# Side-chain swaps in an antibody against a Kineococcus enzyme

The starting design is an antibody Fv whose heavy chain (HC) and light chain (LC) together meet a Kineococcus enzyme related to lactoylglutathione lyase, possibly a single domain of it.

Target: MPRVNAVTFLVRTGDGPDAVAWYSRLLGRGPDVSPLADLHEWELVPGAWLQVATGAAGVTPSSFRVRFGVADLTAAITAARDLGVAVKDPEVLPGTVAWTDLSDPWGNPLGLFQELAGSS

Starting design: VH: EVQLVQSGPEVKKPGASIKVSCRASGYTSDDDRITWVRQAPGQGLEWMGWIMLSGGIINSAQKFQGRVTMTTDTSTSTAYMEVRSLRSDDTAVYYCARREQTKDGGNSLAYWGQGTLVTVSS VL: DIVMTQSPLSLPVTLGQPASISCRSSRGLRKFDYNTLLNWFQQRPGQSPRRLIHNLSNRDSGVPDRFSGSGSRTDFTLKISRVEAEDVGVYYCMQSLRGPYTFGQGTKVEIK

Predicted starting complex, target first:
Amino acid sequence: MPRVNAVTFLVRTGDGPDAVAWYSRLLGRGPDVSPLADLHEWELVPGAWLQVATGAAGVTPSSFRVRFGVADLTAAITAARDLGVAVKDPEVLPGTVAWTDLSDPWGNPLGLFQELAGSS
Amino acid sequence: EVQLVQSGPEVKKPGASIKVSCRASGYTSDDDRITWVRQAPGQGLEWMGWIMLSGGIINSAQKFQGRVTMTTDTSTSTAYMEVRSLRSDDTAVYYCARREQTKDGGNSLAYWGQGTLVTVSS
Amino acid sequence: DIVMTQSPLSLPVTLGQPASISCRSSRGLRKFDYNTLLNWFQQRPGQSPRRLIHNLSNRDSGVPDRFSGSGSRTDFTLKISRVEAEDVGVYYCMQSLRGPYTFGQGTKVEIK
């Protein structure tokens, strides 16, 4: 089997400006590349892209959850709550990971997590 | 048909602020962007950031985030860039620029304003 | 941040002869499902910059076909097949793959 060397995550959303605004506030910057008027993309890490396709009528939420790993989950939760996002207090597996889930305004399942490895 | 018209040249003292305007015509999308690039005398081009005309979203270089504010007025299709606490090394021509709105126009700066010379001198 | 490095920084040329400008990026500029996000600009004396090439090799409308762009992963070239007097100015490469977008230092083309 050939080695996988890149991954993309596509979410479908409604109105373009609203979707771009929401994801830009969540991610802390605007899109890195917008190949089409209705396609906006962020490189989350080298070789991994979030693709936001806009302008869909009658959005059906994705069946996949995209979780963003962050260095400071508490700060990320605060930032998401400041945007009006309903975000629960994190679940914690001690010494391993903390995480919480959320949704975008179109019902796409998202999440935030932080590795808790103290020696790595 | 696409035009970017900038405000005229200005002379400022150190410590003052400057607000440069850029009026866009011919745009057709709510996610139109105005990009700001500066060029000190005899120097190269330096990307500052961009703002969406419709939503005020900013993507900017870290070095500018503390002193530079970008805003828009959608009723006049005008973007503004303000530099506060001016220093002599902020003397530059400030350009606004815009990408193409077509599918193959690239993710870069197809159209440029005429430039606004800002001179900071004591 | 992606660093863009141009060479040469000064390029004296003879009218009618070819010219070549190099640009190197600190990482690959190809977006695997779209294009290579490398662009070339020309700035004539006293004028605003003008985009010549976008997406590695696509000439902008109204740009003479004596200008061509090429390259691979991190090494890029702008060529002028036969230099004309109007080609005097400074040329910049720029990456538009990832913010902050960054320019090379510029290459000043002069007639010798």

Numbering runs sequentially along each chain rather than by an antibody scheme, and residues without an HC or LC label are the target's. All structures are predicted, and every outcome comes from comparing modelled interfaces, not from measurement.

CDR-H2 lies against the helix bearing V20, A21 and S24. Both chains meet the loop running from G30 to L36, while CDR-L1 and CDR-L3 reach strand residues E41, E43 and W49. Each trial modifies the incumbent, the best design so far, and is compared with it.

## Trial 1: HC G to I at position 106

This swap is predicted to bind much more weakly. The CDR-H3 glycine has no steady target contact, and with isoleucine the antibody cannot be placed reliably. The loop may need glycine's flexibility or small size.

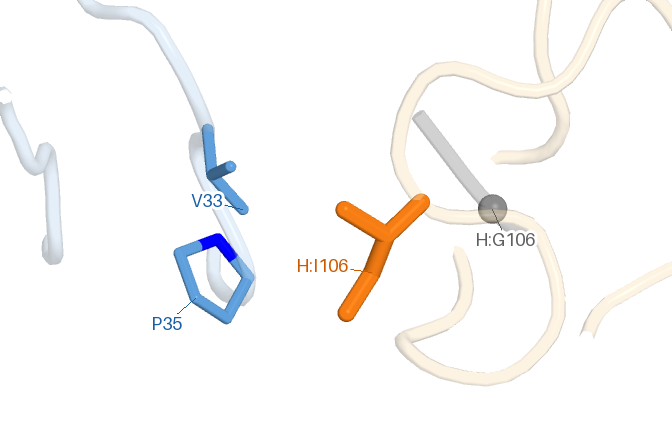
HC G to I at position 106 near V33 and P35, with the old side chain gray, the new one orange and target residues blue. The close-ups each come from a single predicted structure, whose polar contacts are dashed; a bond that most other predictions lack is treated as absent in the text.

## Trial 2: HC D to E at position 104

The modelled interface deteriorates. In CDR-H3, aspartate has no steady partner, and the longer glutamate only grazes P35 and L36. These nonpolar residues offer its charge nothing, which may explain the loss.

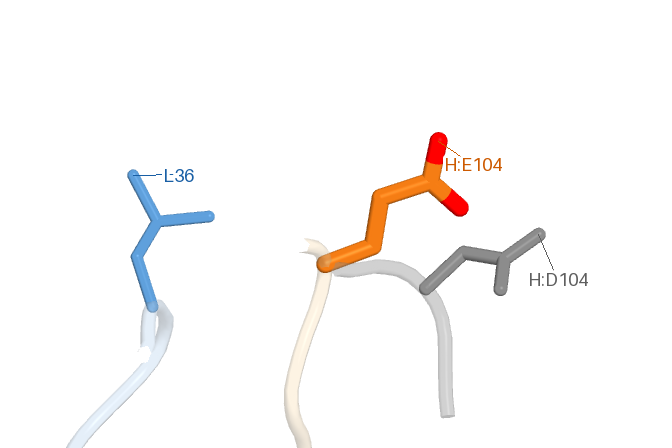
HC D to E at position 104 beside L36, with the old binder laid onto the new pose.

## Trial 3: LC D to Y at position 33

The variant is expected to be a weaker binder. This CDR-L1 aspartate sits near the like-charged E41 but hydrogen-bonds to Q51. Tyrosine removes the charge, yet leaves the binding geometry uncertain, perhaps because its ring is too bulky.

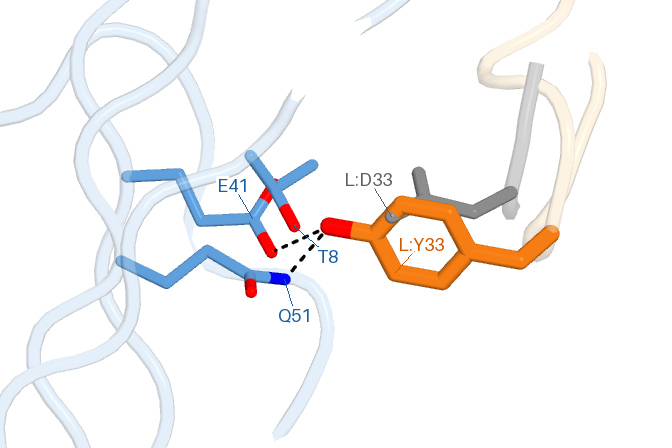
LC D to Y at position 33 with T8, E41 and Q51.

## Trial 4: LC G to E at position 99

Predicted binding weakens sharply. The CDR-L3 glycine hydrogen-bonds to D32 through its backbone, whereas glutamate yields no dependable complex. Adding bulk and negative charge beside an aspartate is a plausible cause.

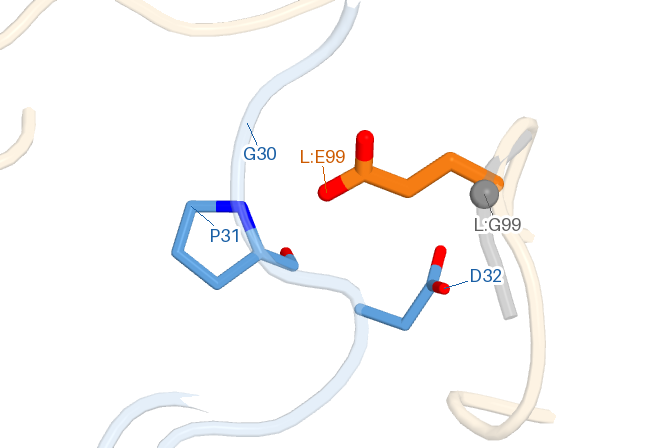
LC G to E at position 99 near G30, P31 and D32, laid onto the earlier design's pose.

## Trial 5: HC G to N at position 55, LC R to K at position 98

Together these swaps leave the modelled interface about as good as before. In CDR-H2, asparagine brushes P17, A21 and R25 where glycine had no steady contact, while HC I57 loses V20. In CDR-L3, lysine keeps arginine's salt bridge to E43 without its close approach to the positive R29. The incumbent stays.

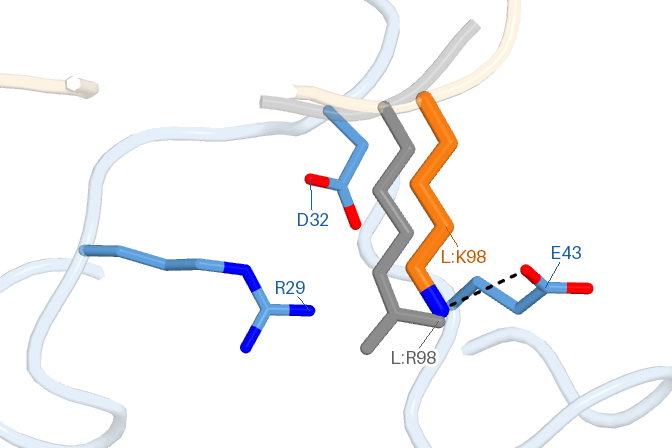
LC R to K at position 98 with R29, D32 and E43.

## Trial 6: LC F to I at position 32, LC L to I at position 37

The pair is expected to make a far weaker binder. In CDR-L1, the phenylalanine rests against A6, T8 and W49, and the leucine against V33. With both swapped, the docking becomes unreliable. Hydrophobicity alone seems insufficient, though either swap could be responsible.

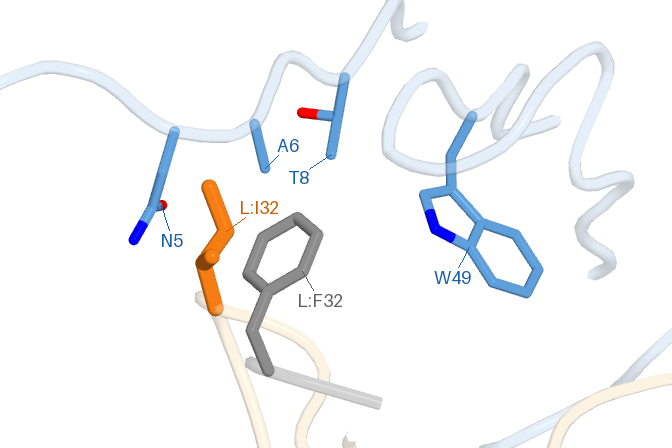
LC F to I at position 32 with N5, A6, T8 and W49.

## Trial 7: HC G to N at position 55

Alone, this swap is predicted to bind more tightly. Asparagine settles against A21, giving CDR-H2 helix contact that glycine lacked, the likely source of the gain. HC I57 trades V20 for R25, and HC N107 loses V33 and its hydrogen bond to the S34 backbone. This becomes the incumbent.

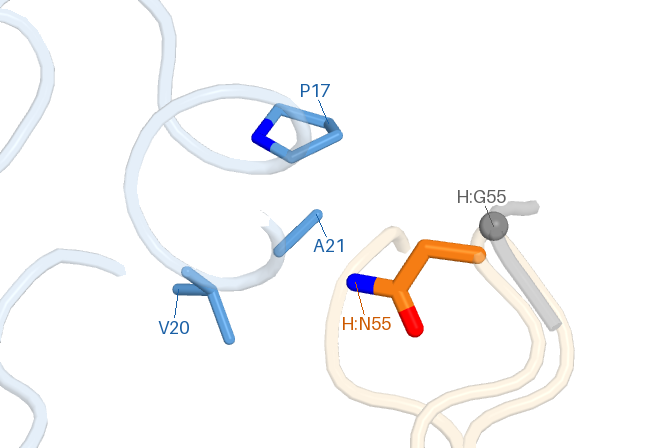
HC G to N at position 55 with P17, V20 and A21.

## Trial 8: HC D to N at position 31, LC R to W at position 27

The modelled interface deteriorates badly. The CDR-H1 aspartate now only skims A37 and H40, while the CDR-L1 arginine forms a salt bridge with E43. The variant has no trustworthy placement. Tryptophan cannot supply that bridge, a plausible cause, but the swaps are not separated.

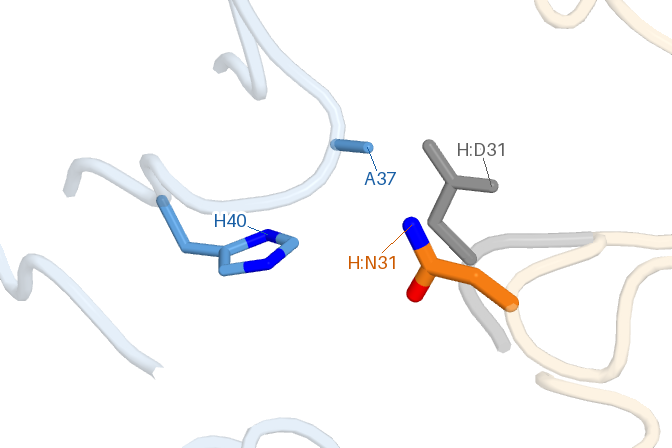
HC D to N at position 31 near A37 and H40, laid onto the earlier design's pose.

## Trial 9: HC R to L at position 33, HC I to N at position 58

Much weaker binding is predicted, and the arrangement of the complex is uncertain. The CDR-H1 arginine donates a hydrogen bond to S34, which leucine's side chain cannot do. The CDR-H2 isoleucine bonds to G30 backbone to backbone, so any harm from asparagine would probably be indirect.

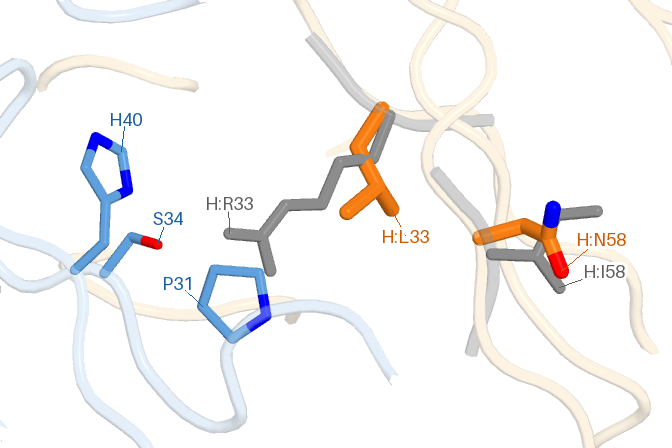
HC R to L at position 33 and HC I to N at position 58 near P31, S34 and H40, laid onto the earlier design's pose.

## Trial 10: HC N to F at position 55, HC N to F at position 59

This variant is expected to be a much weaker binder. In CDR-H2, HC N55 touches A21 and HC N59 hydrogen-bonds to the backbone of G30 and P31. With phenylalanines, no convincing complex emerges. The rings cannot make such bonds and may crowd the surface, though neither is tested alone.

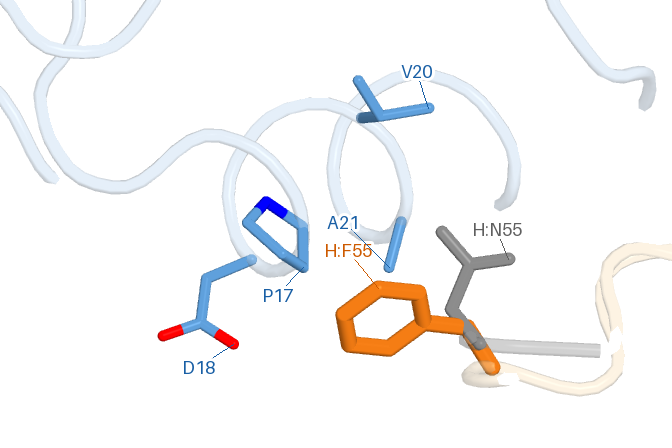
HC N to F at position 55 near P17, D18, V20 and A21, laid onto the earlier design's pose.

## Trial 11: HC G to I at position 106

On this incumbent too, predicted binding falls steeply. Glycine still lacks a steady partner, and isoleucine again leaves the placement unresolved, suggesting a problem with loop shape rather than a lost contact.

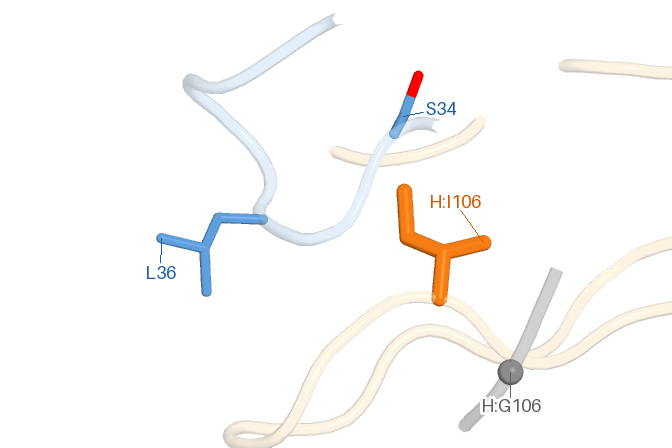
HC G to I at position 106 near S34 and L36, laid onto the earlier design's pose.

## Trial 12: LC Y to V at position 34

The modelled interface deteriorates severely. The CDR-L1 tyrosine lies against V33 and P35, but valine holds no steady contact, presumably being too short. LC L37 also loses V33 and LC D33 loses Q51, although LC F32 gains W49.

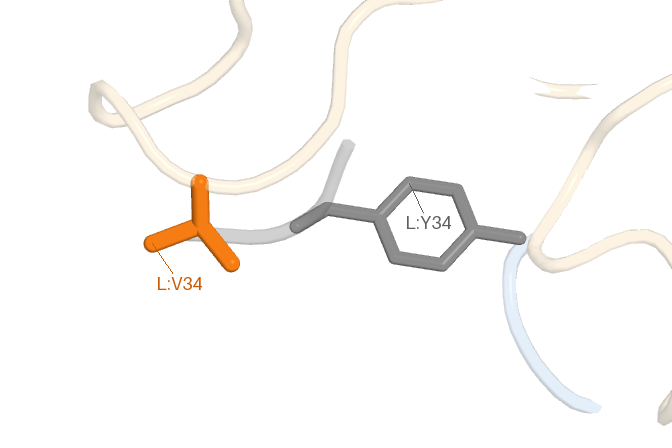
LC Y to V at position 34, with the old binder laid onto the new pose and no target residue close enough to draw.

## Trial 13: HC R to L at position 33

By itself, this swap is predicted to bind more weakly. The hydrogen bond to S34 disappears and leucine finds no steady partner, suggesting that arginine's reach and polarity matter. Other contacts rearrange, with LC D33 losing Q51. The drop is smaller than in trial 9, so the HC position 58 swap probably added harm there.

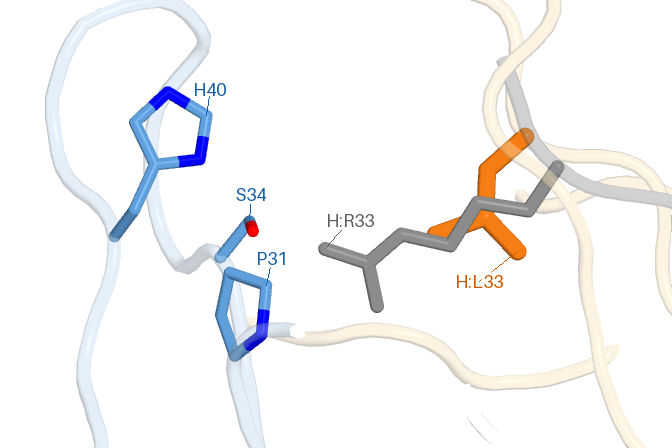
HC R to L at position 33 with P31, S34 and H40.

## Trial 14: HC I to T at position 57, LC D to A at position 33

A far weaker binder is expected. The isoleucine covers A21, S24 and R25, the aspartate bonds to Q51, and the variant cannot be docked with confidence. Threonine makes the helix contact more polar and alanine cannot bond to Q51; either could matter.

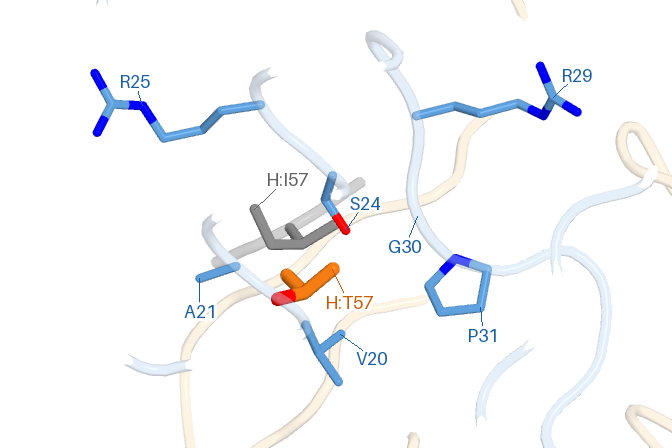
HC I to T at position 57 with V20, A21, S24, R25 and nearby loop residues.

## Trial 15: HC I to V at position 57

The modelled interface improves. Valine keeps isoleucine's contacts with A21 and S24 and exchanges R25 for V20. A shorter side chain that stays hydrophobic seems to fit this helix better. The variant takes over as incumbent.

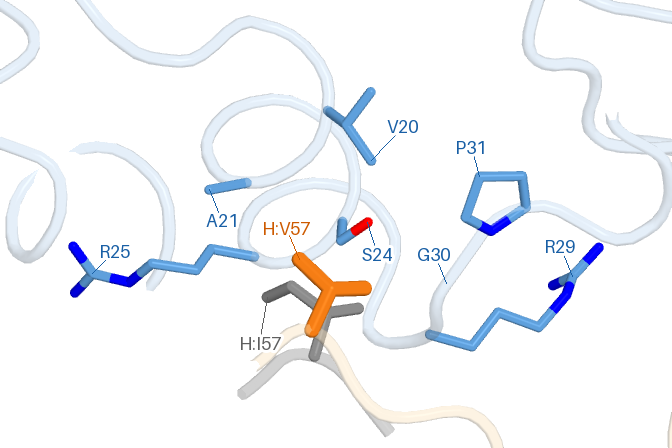
HC I to V at position 57 with V20, A21, S24, R25 and nearby loop residues.

## Trial 16: LC K to R at position 31, LC R to K at position 98

The combination is predicted to bind more tightly and is carried forward. In CDR-L1, arginine retains lysine's E41 salt bridge and W49 contact, gives up V33 and adds a hydrogen bond to T8. Its broad guanidinium group suits several partners at once. LC K98 keeps the E43 bridge, touches D32 and avoids R29. Elsewhere, LC Y34 gains L39 and HC N107 loses its bond to D32. Neither swap can take sole credit, especially as the lysine brought no evident benefit in trial 5.

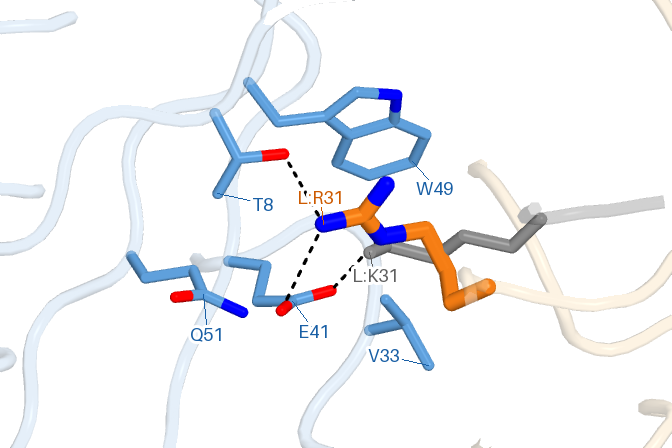
LC K to R at position 31 with T8, V33, E41, W49 and Q51.

## Trial 17: HC G to I at position 106

Once more, the variant is expected to be a far weaker binder. Glycine just brushes S34, whereas isoleucine reaches L36 and A37. However, HC N55 loses A21, LC R31 loses T8 and LC L37 loses V33. The added bulk appears to unsettle the wider interface.

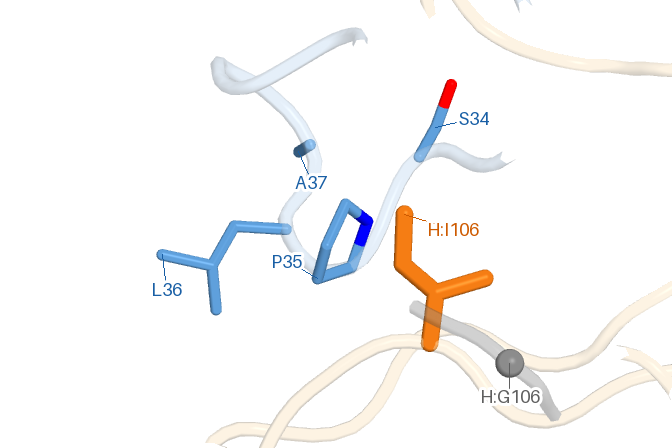
HC G to I at position 106 near S34, P35, L36 and A37, with the old binder laid onto the new pose.

## The final design and what this target wants

The best design comes from trial 16 and carries HC N55, HC V57, LC R31 and LC K98. Its interface is confidently modelled, and it is predicted to bind much more tightly than the starting design.

Final design: VH: EVQLVQSGPEVKKPGASIKVSCRASGYTSDDDRITWVRQAPGQGLEWMGWIMLSNGVINSAQKFQGRVTMTTDTSTSTAYMEVRSLRSDDTAVYYCARREQTKDGGNSLAYWGQGTLVTVSS VL: DIVMTQSPLSLPVTLGQPASISCRSSRGLRRFDYNTLLNWFQQRPGQSPRRLIHNLSNRDSGVPDRFSGSGSRTDFTLKISRVEAEDVGVYYCMQSLKGPYTFGQGTKVEIK

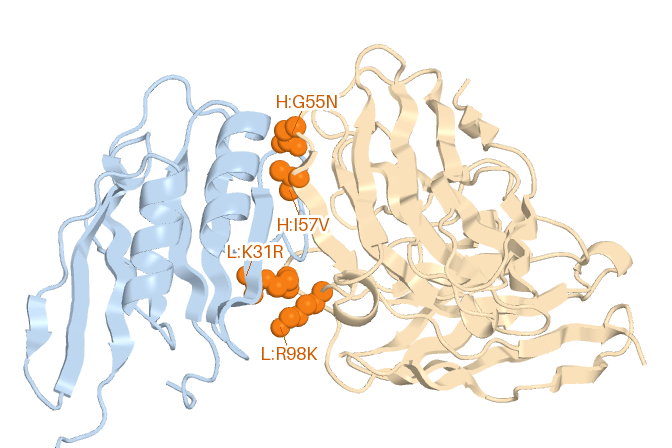
The whole final complex, with the target pale blue, the binder pale orange and side chains that differ from the start as orange spheres.

Against the helix, the predictions favor compact side chains: asparagine at HC 55, bonding to the P17 backbone, and valine at HC 57 against V20, A21 and S24. Along the target loop, they favor keeping hydrogen-bond donors at HC R33 and probably HC N59, with the large ring of LC Y34 over P35 and L39. The acidic strand residues are matched by positive side chains, LC R31 for E41 and LC R27 and LC K98 for E43, although the evidence there comes from paired swaps.

The predictions argue against replacing the glycines at HC 106 and LC 99 with bulky residues, lengthening HC D104, or putting tyrosine at LC 33. They also disfavor trading the reach of HC R33 or LC Y34 for a shorter aliphatic side chain.